Interviewer: A glutamine on one helix of LfgN, from Enterovibrio, meets both polar and hydrophobic side chains of an 83-residue minibinder.

The target sequence, possibly one domain of the protein: MESAAPQRIQYFLRSMSNDVKAYNKLLSLLKQQKSLYTERDGKANEANIRLQAPLLQQLRRTSTERMECLISLGLPANEDGVAQLMRELPEKIAAQANLQWTSLHQLILECQEYSANSGHESATFHELARQMTQTDTPQQASPL

The starting binder: SIDELMDGLSPEERKIARKLLKENEKMMKKARKLYKKYKKKNKGDDDDDDDLEKVLQYLDIAFEYLVGLFIFFLIIKARRAAQ

Here is the predicted structure of the unmutated complex.
Amino acid sequence: MESAAPQRIQYFLRSMSNDVKAYNKLLSLLKQQKSLYTERDGKANEANIRLQAPLLQQLRRTSTERMECLISLGLPANEDGVAQLMRELPEKIAAQANLQWTSLHQLILECQEYSANSGHESATFHELARQMTQTDTPQQASPL
Amino acid sequence: SIDELMDGLSPEERKIARKLLKENEKMMKKARKLYKKYKKKNKGDDDDDDDLEKVLQYLDIAFEYLVGLFIFFLIIKARRAAQ
């Protein structure tokens, strides 16, 4: 079987960068939603939630696919697996990849904070954040 | 290390790798410059999201050059192993 490792690594790295942009858009929508809720604009709030939906769908899918990439590379589907993958990259590439990974984690936490005010997708962000920081929790099954 | 990987390349291959690194640096400079401009503005609730969105676009392009360089090194390593 030909090695598909370059393609899996490429997807892992590219999806991180795309997801940073998606989380930034989502965070902007969540901040706007907090303002709309304070002003009691229900129609604008419903439109805002509709704009969030495709972003959330993407972020759930790509998070699962990154875990699958780690498994296919023979790595644990957790933070330790990500760290092992980064060690396989040349130093300059690993440094920028780690910046993207850290940015993802920070953006998820910010989204989680703002979503608690609306109450509608808080569980999703909690799960996404948990997937990124799971390291020594063998009793807890993979989120999927 | 990058230096060790570069030493293992032919002159033609090294030229390609240097171009990818140069393009990465070019995009990173654009991203940093625009990010400094973004941070000097007030909160950005006036839809300065356009500047931040552009910063993220520059970072995405910069990162793609590095992903390409990584794949390039892997292809060359595989080719050498086959010889």

How do they fit together?

Designer: All structures and binding effects here are computed, with no experiment behind them. That glutamine is the target's Q96. The binder's third helix lies along the target's helices, while its first two reach the area around target P90, K92 and Q96. Each candidate carries one binder replacement and is compared with the template, the best design so far.

Interviewer: What does F63A do?

Designer: It is predicted to bind far worse. Binder F63, on the third helix, rests against target L13, S17, Q96, A97 and Q100. Alanine probably leaves that space empty, and no reliable pose emerges.

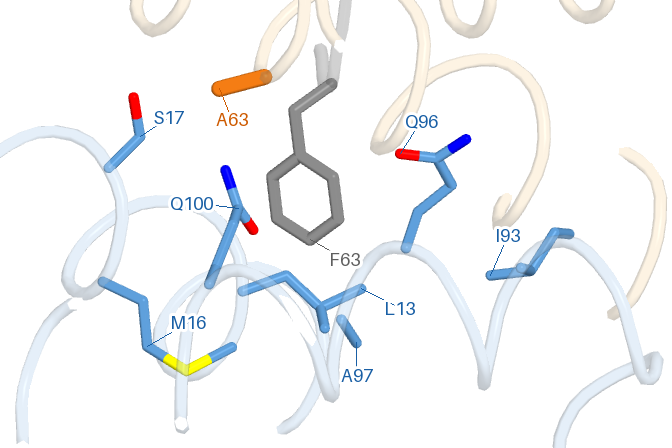
F63A near target L13, Q96, A97 and Q100, with the old side chain gray, the new one orange and target residues blue. Here and below, any dashes link polar atoms that lie close in one sampled model; only those that persist from model to model count as bonds in the text.

Interviewer: And N24S, on the binder's second helix?

Designer: Predicted binding is worse. The asparagine hydrogen-bonds to target Q96, whereas serine, probably too short, keeps no steady contact. Binder L66 also loses touch with Q96.

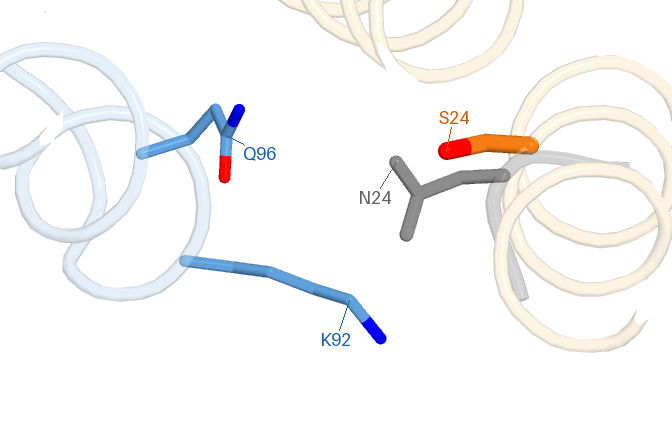
N24S beside target K92 and Q96.

Interviewer: What about L66N?

Designer: This too is predicted to bind worse. The third-helix leucine covers target I93 and Q96, but asparagine keeps only I93. The pose shifts, bringing new contacts with target P6, I9 and I93 while the binder's first two helices lose packing on P90 and K92. A polar amide seems a poor substitute here.

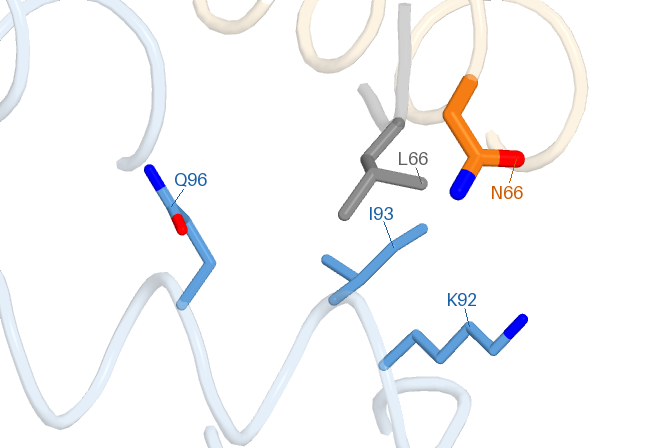
L66N with target K92, I93 and Q96.

Interviewer: How does L66H compare?

Designer: It is predicted to bind far worse than the template. No dependable complex forms, perhaps because a flat, polar ring cannot fit against target I93 as leucine does.

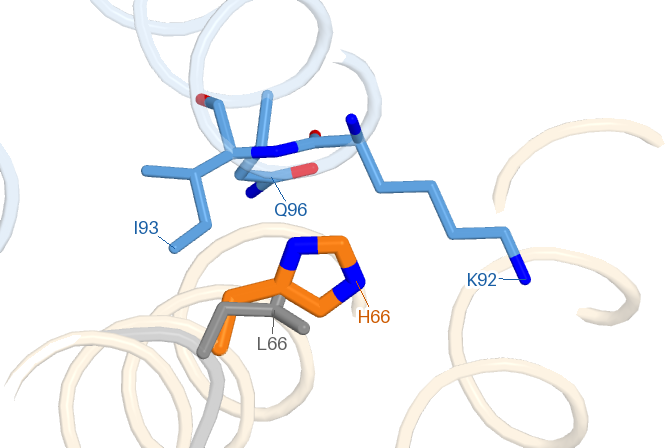
L66H facing target K92, I93 and Q96.

Interviewer: Further along that helix, what about F70E?

Designer: Far worse binding is predicted, with no settled pose. Binder F70 sits among target I9, L89, P90 and I93, a hydrophobic patch where burying a charge is probably costly.

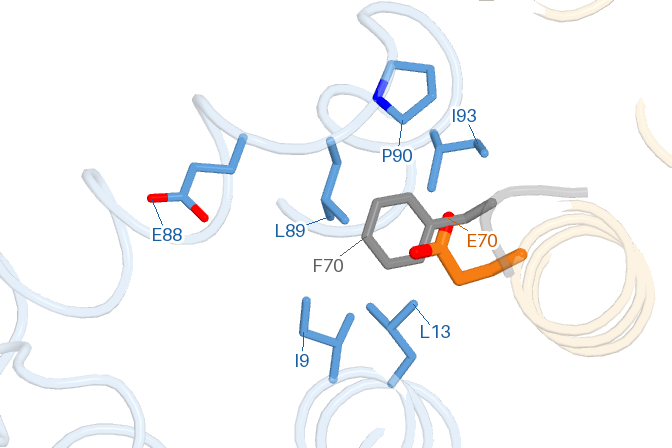
F70E among target I9, L89, P90 and I93.

Interviewer: And F70I?

Designer: Again the candidate is predicted to bind far worse, and its placement is uncertain. Isoleucine is hydrophobic too, so the patch seems to need the ring's reach or flat shape.

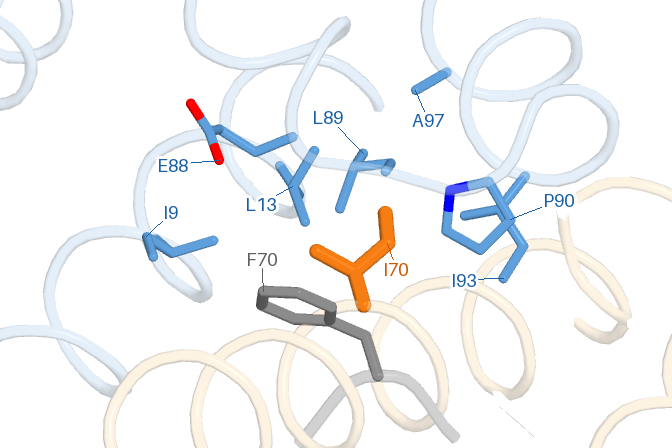
F70I near target I9, L13, L89 and I93.

Interviewer: What happens with F63L?

Designer: It is expected to bind far worse, without a reliable pose. Leucine's shorter, forked side chain may fail to span the space between target L13 and Q100.

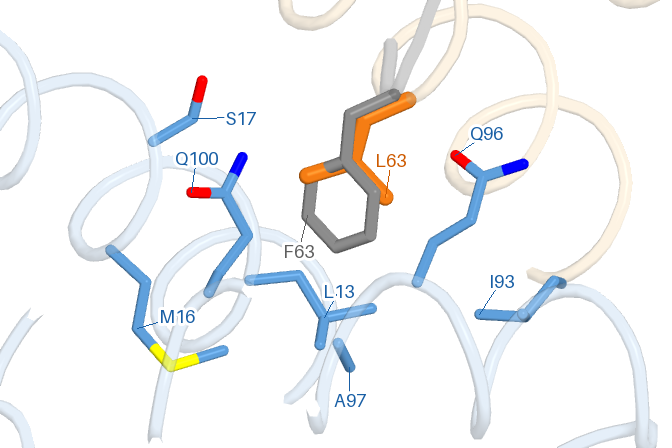
F63L amid target L13, M16, Q96 and Q100.

Interviewer: And M28N, on the second helix?

Designer: The prediction is worse binding. Both side chains only graze target Q96, but binder N24 loses its hydrogen bond to that residue. The bulkier methionine may help keep the pair aligned.

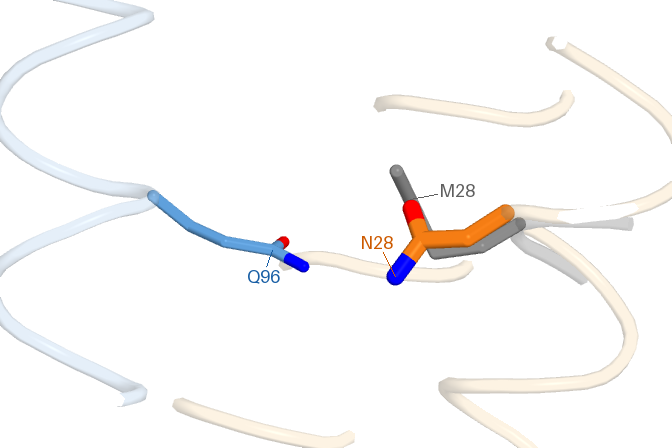
M28N next to target Q96.

Interviewer: What does V67I bring?

Designer: It is predicted to bind better and becomes the template. On the third helix, valine touches target Q10 and L13; isoleucine keeps L13 and trades Q10 for R14. Its extra carbon plausibly fills space beside the arginine's nonpolar stem.

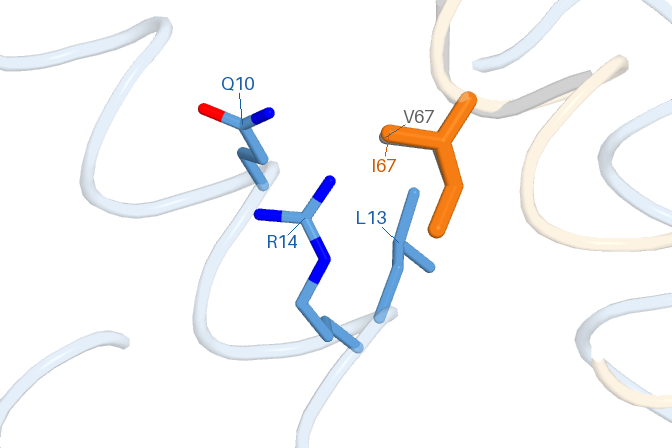
V67I with target Q10, L13 and R14.

Interviewer: What about D60A?

Designer: Predicted binding is better, so it joins V67I in the template. The third-helix aspartate has a hydrogen bond to target S17 and a salt bridge to K21. Alanine gives up both and settles against target V20. Among other rearrangements, binder D49 pairs with target K31 and binder L56 moves from target N24 to S103. Perhaps a small, helix-friendly residue seats more comfortably, outweighing the lost bonds.

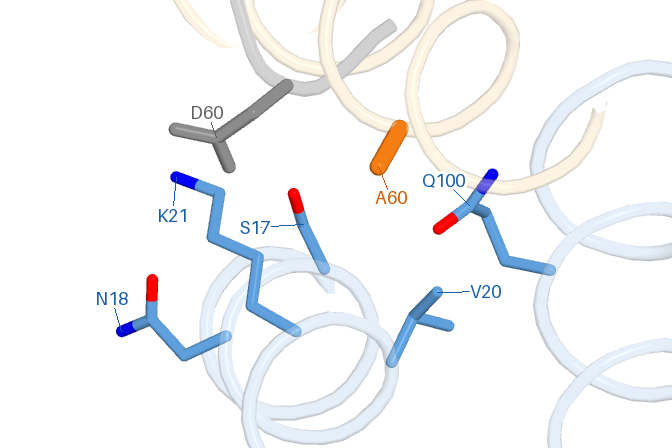
D60A near target S17, V20 and K21.

Interviewer: And N24P in the binder?

Designer: That is predicted to bind far worse, leaving no trustworthy pose. Proline cannot supply the side-chain hydrogen bond to target Q96 and probably distorts the second helix.

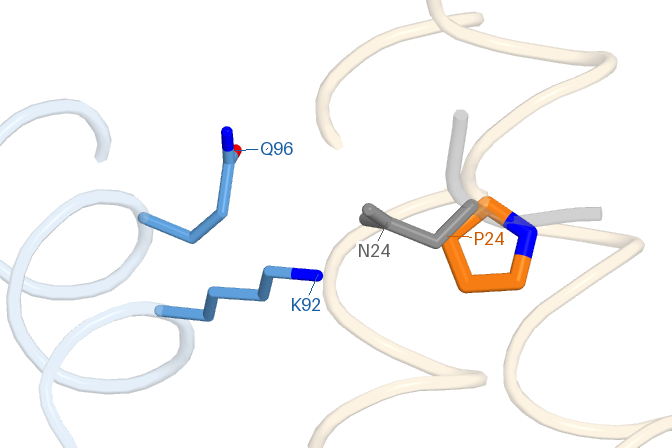
N24P alongside target K92 and Q96.

Interviewer: How does M28Y fare?

Designer: It is predicted to bind about the same, so methionine stays. In this template M28 rests on target Q96. Tyrosine keeps that contact and adds L99 and the terminal L144, but touching more of the target brings no evident gain.

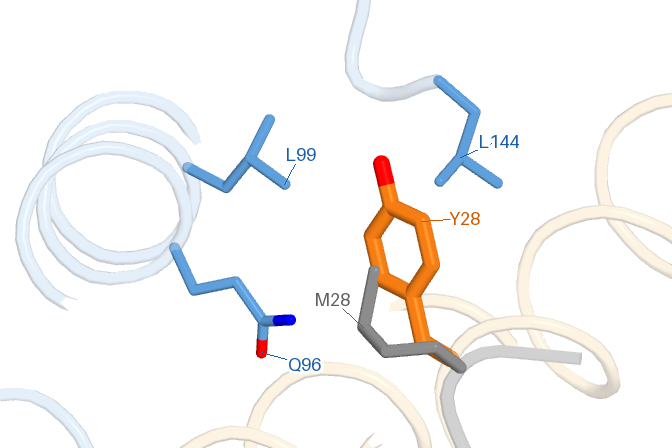
M28Y with target Q96, L99 and L144.

Interviewer: What about F63M?

Designer: Predicted binding hardly changes, and phenylalanine stays. Methionine holds target Q96, A97 and Q100 but lets go of L13 and M16. The pose shifts, with binder E25 gaining a salt bridge to target K92 as binder D49 loses its own to K31. A long, flexible chain may adapt where alanine and leucine cannot, although those were tested on the starting design.

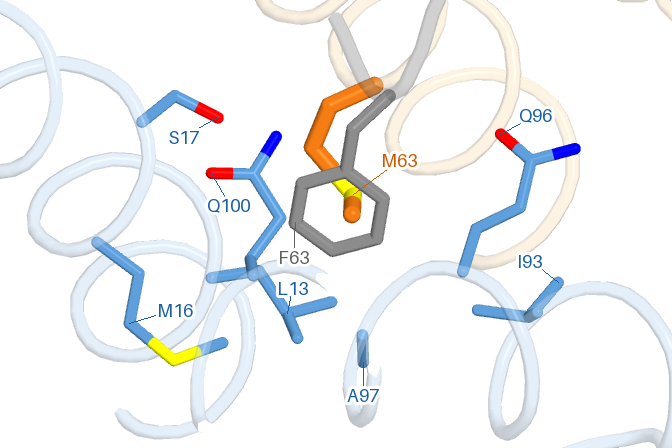
F63M among target L13, M16, Q96, A97 and Q100.

Interviewer: And I71F?

Designer: It is expected to bind about equally well and is not kept. Either residue leans from the third helix onto target Q10, so the ring finds no new partner.

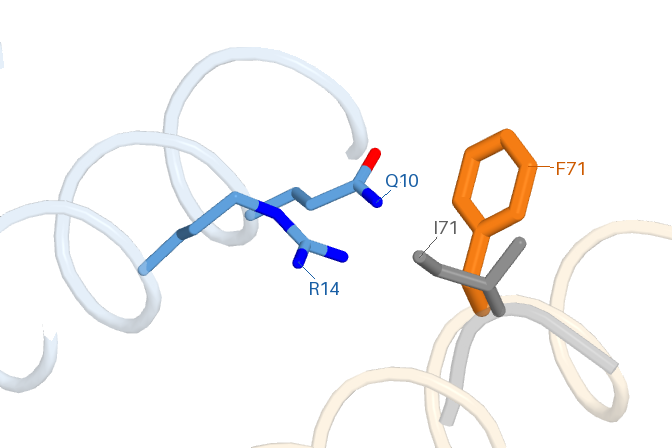
I71F beside target Q10 and R14.

Interviewer: On the first helix, what does I2V do?

Designer: It makes little difference to predicted binding, so isoleucine remains. Binder I2 lies against target P90 and I93, while valine only brushes P90 and K92. Close packing here appears dispensable.

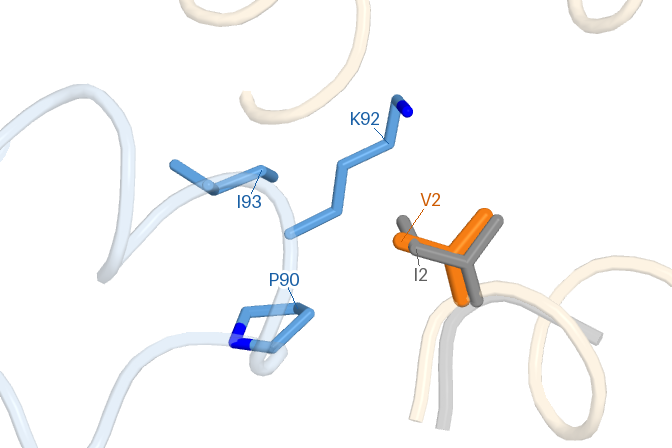
I2V near target P90, K92 and I93.

Interviewer: What about I61D?

Designer: This candidate is predicted to bind better and becomes the template. The third-helix isoleucine has no lasting target contact, but aspartate forms a salt bridge with target K21. Binder Q57 and A60 also close against that lysine, and binder E53 gains a backbone hydrogen bond with target N24. The charge removed at position 60 seems better placed one residue along.

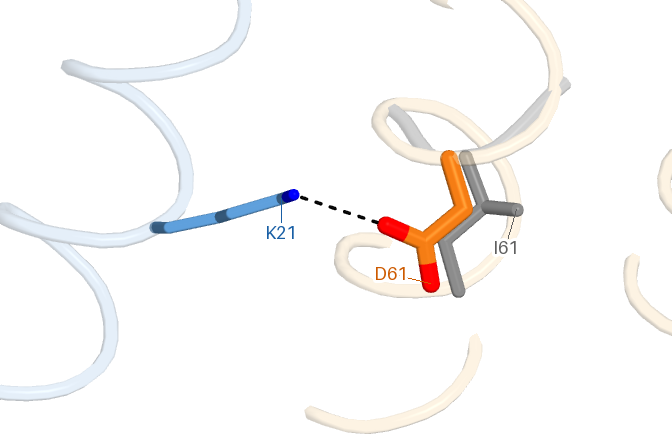
I61D with target K21.

Interviewer: And E53S?

Designer: Predicted binding is essentially unchanged, and glutamate is retained. Serine loses the packing against target N24 but preserves the backbone hydrogen bond, which suggests that this third-helix side chain matters little.

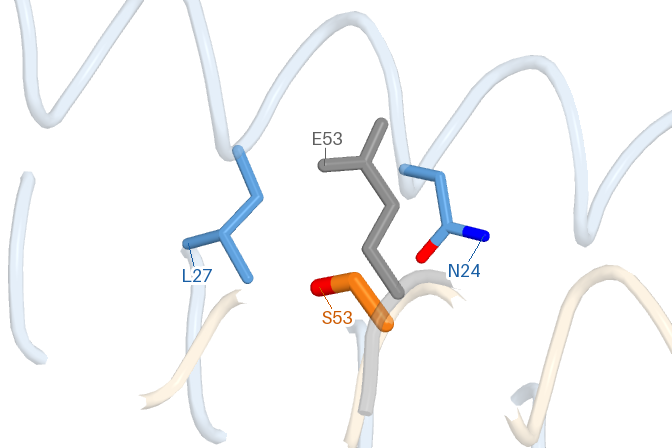
E53S near target N24 and L27.

Interviewer: How does L66W do?

Designer: It is predicted to bind far worse, with no convincing pose. Binder L66 now nestles against target K92, I93 and Q96, and tryptophan is probably too bulky for that space.

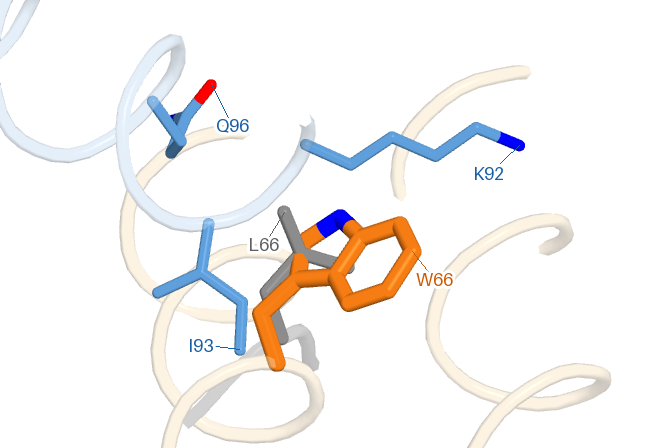
L66W against target K92, I93 and Q96.

Interviewer: Which design is best overall?

Designer: The one carrying D60A/I61D/V67I, which is predicted to bind far better than the start and has a confidently modelled interface.

Its sequence: SIDELMDGLSPEERKIARKLLKENEKMMKKARKLYKKYKKKNKGDDDDDDDLEKVLQYLADAFEYLIGLFIFFLIIKARRAAQ

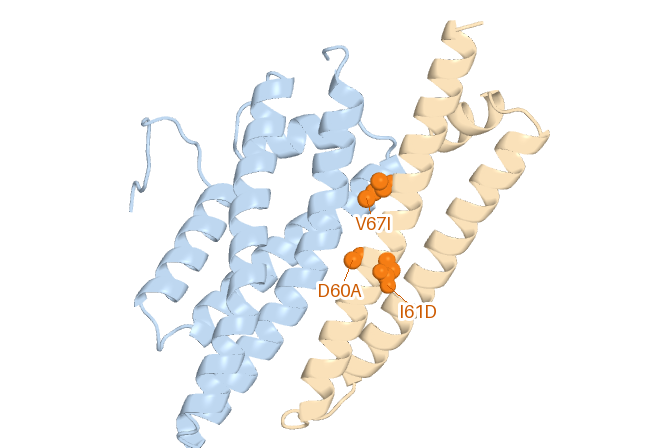
The final complex, with the target pale blue, the binder pale orange and the side chains of D60A/I61D/V67I as orange spheres.

Interviewer: So what does this target want from a binder?

Designer: The predictions favor a hydrophobic stripe on the binder's third helix. That means phenylalanine or methionine at 63 against target Q96, A97 and Q100, leucine at 66 against I93, isoleucine at 67 against L13 and R14, and phenylalanine at 70 against I9 and L89. Beside the stripe, they favor a small alanine at 60 and an aspartate at 61 to pair with target K21. On the second helix, they favor asparagine at 24 to bond with target Q96, supported by methionine or tyrosine at 28.

Binder positions 2, 53 and 71 tolerate the replacements tried. The predictions argue against alanine or leucine at 63, polar or oversized residues at 66, glutamate or isoleucine at 70, serine or proline at 24, and asparagine at 28.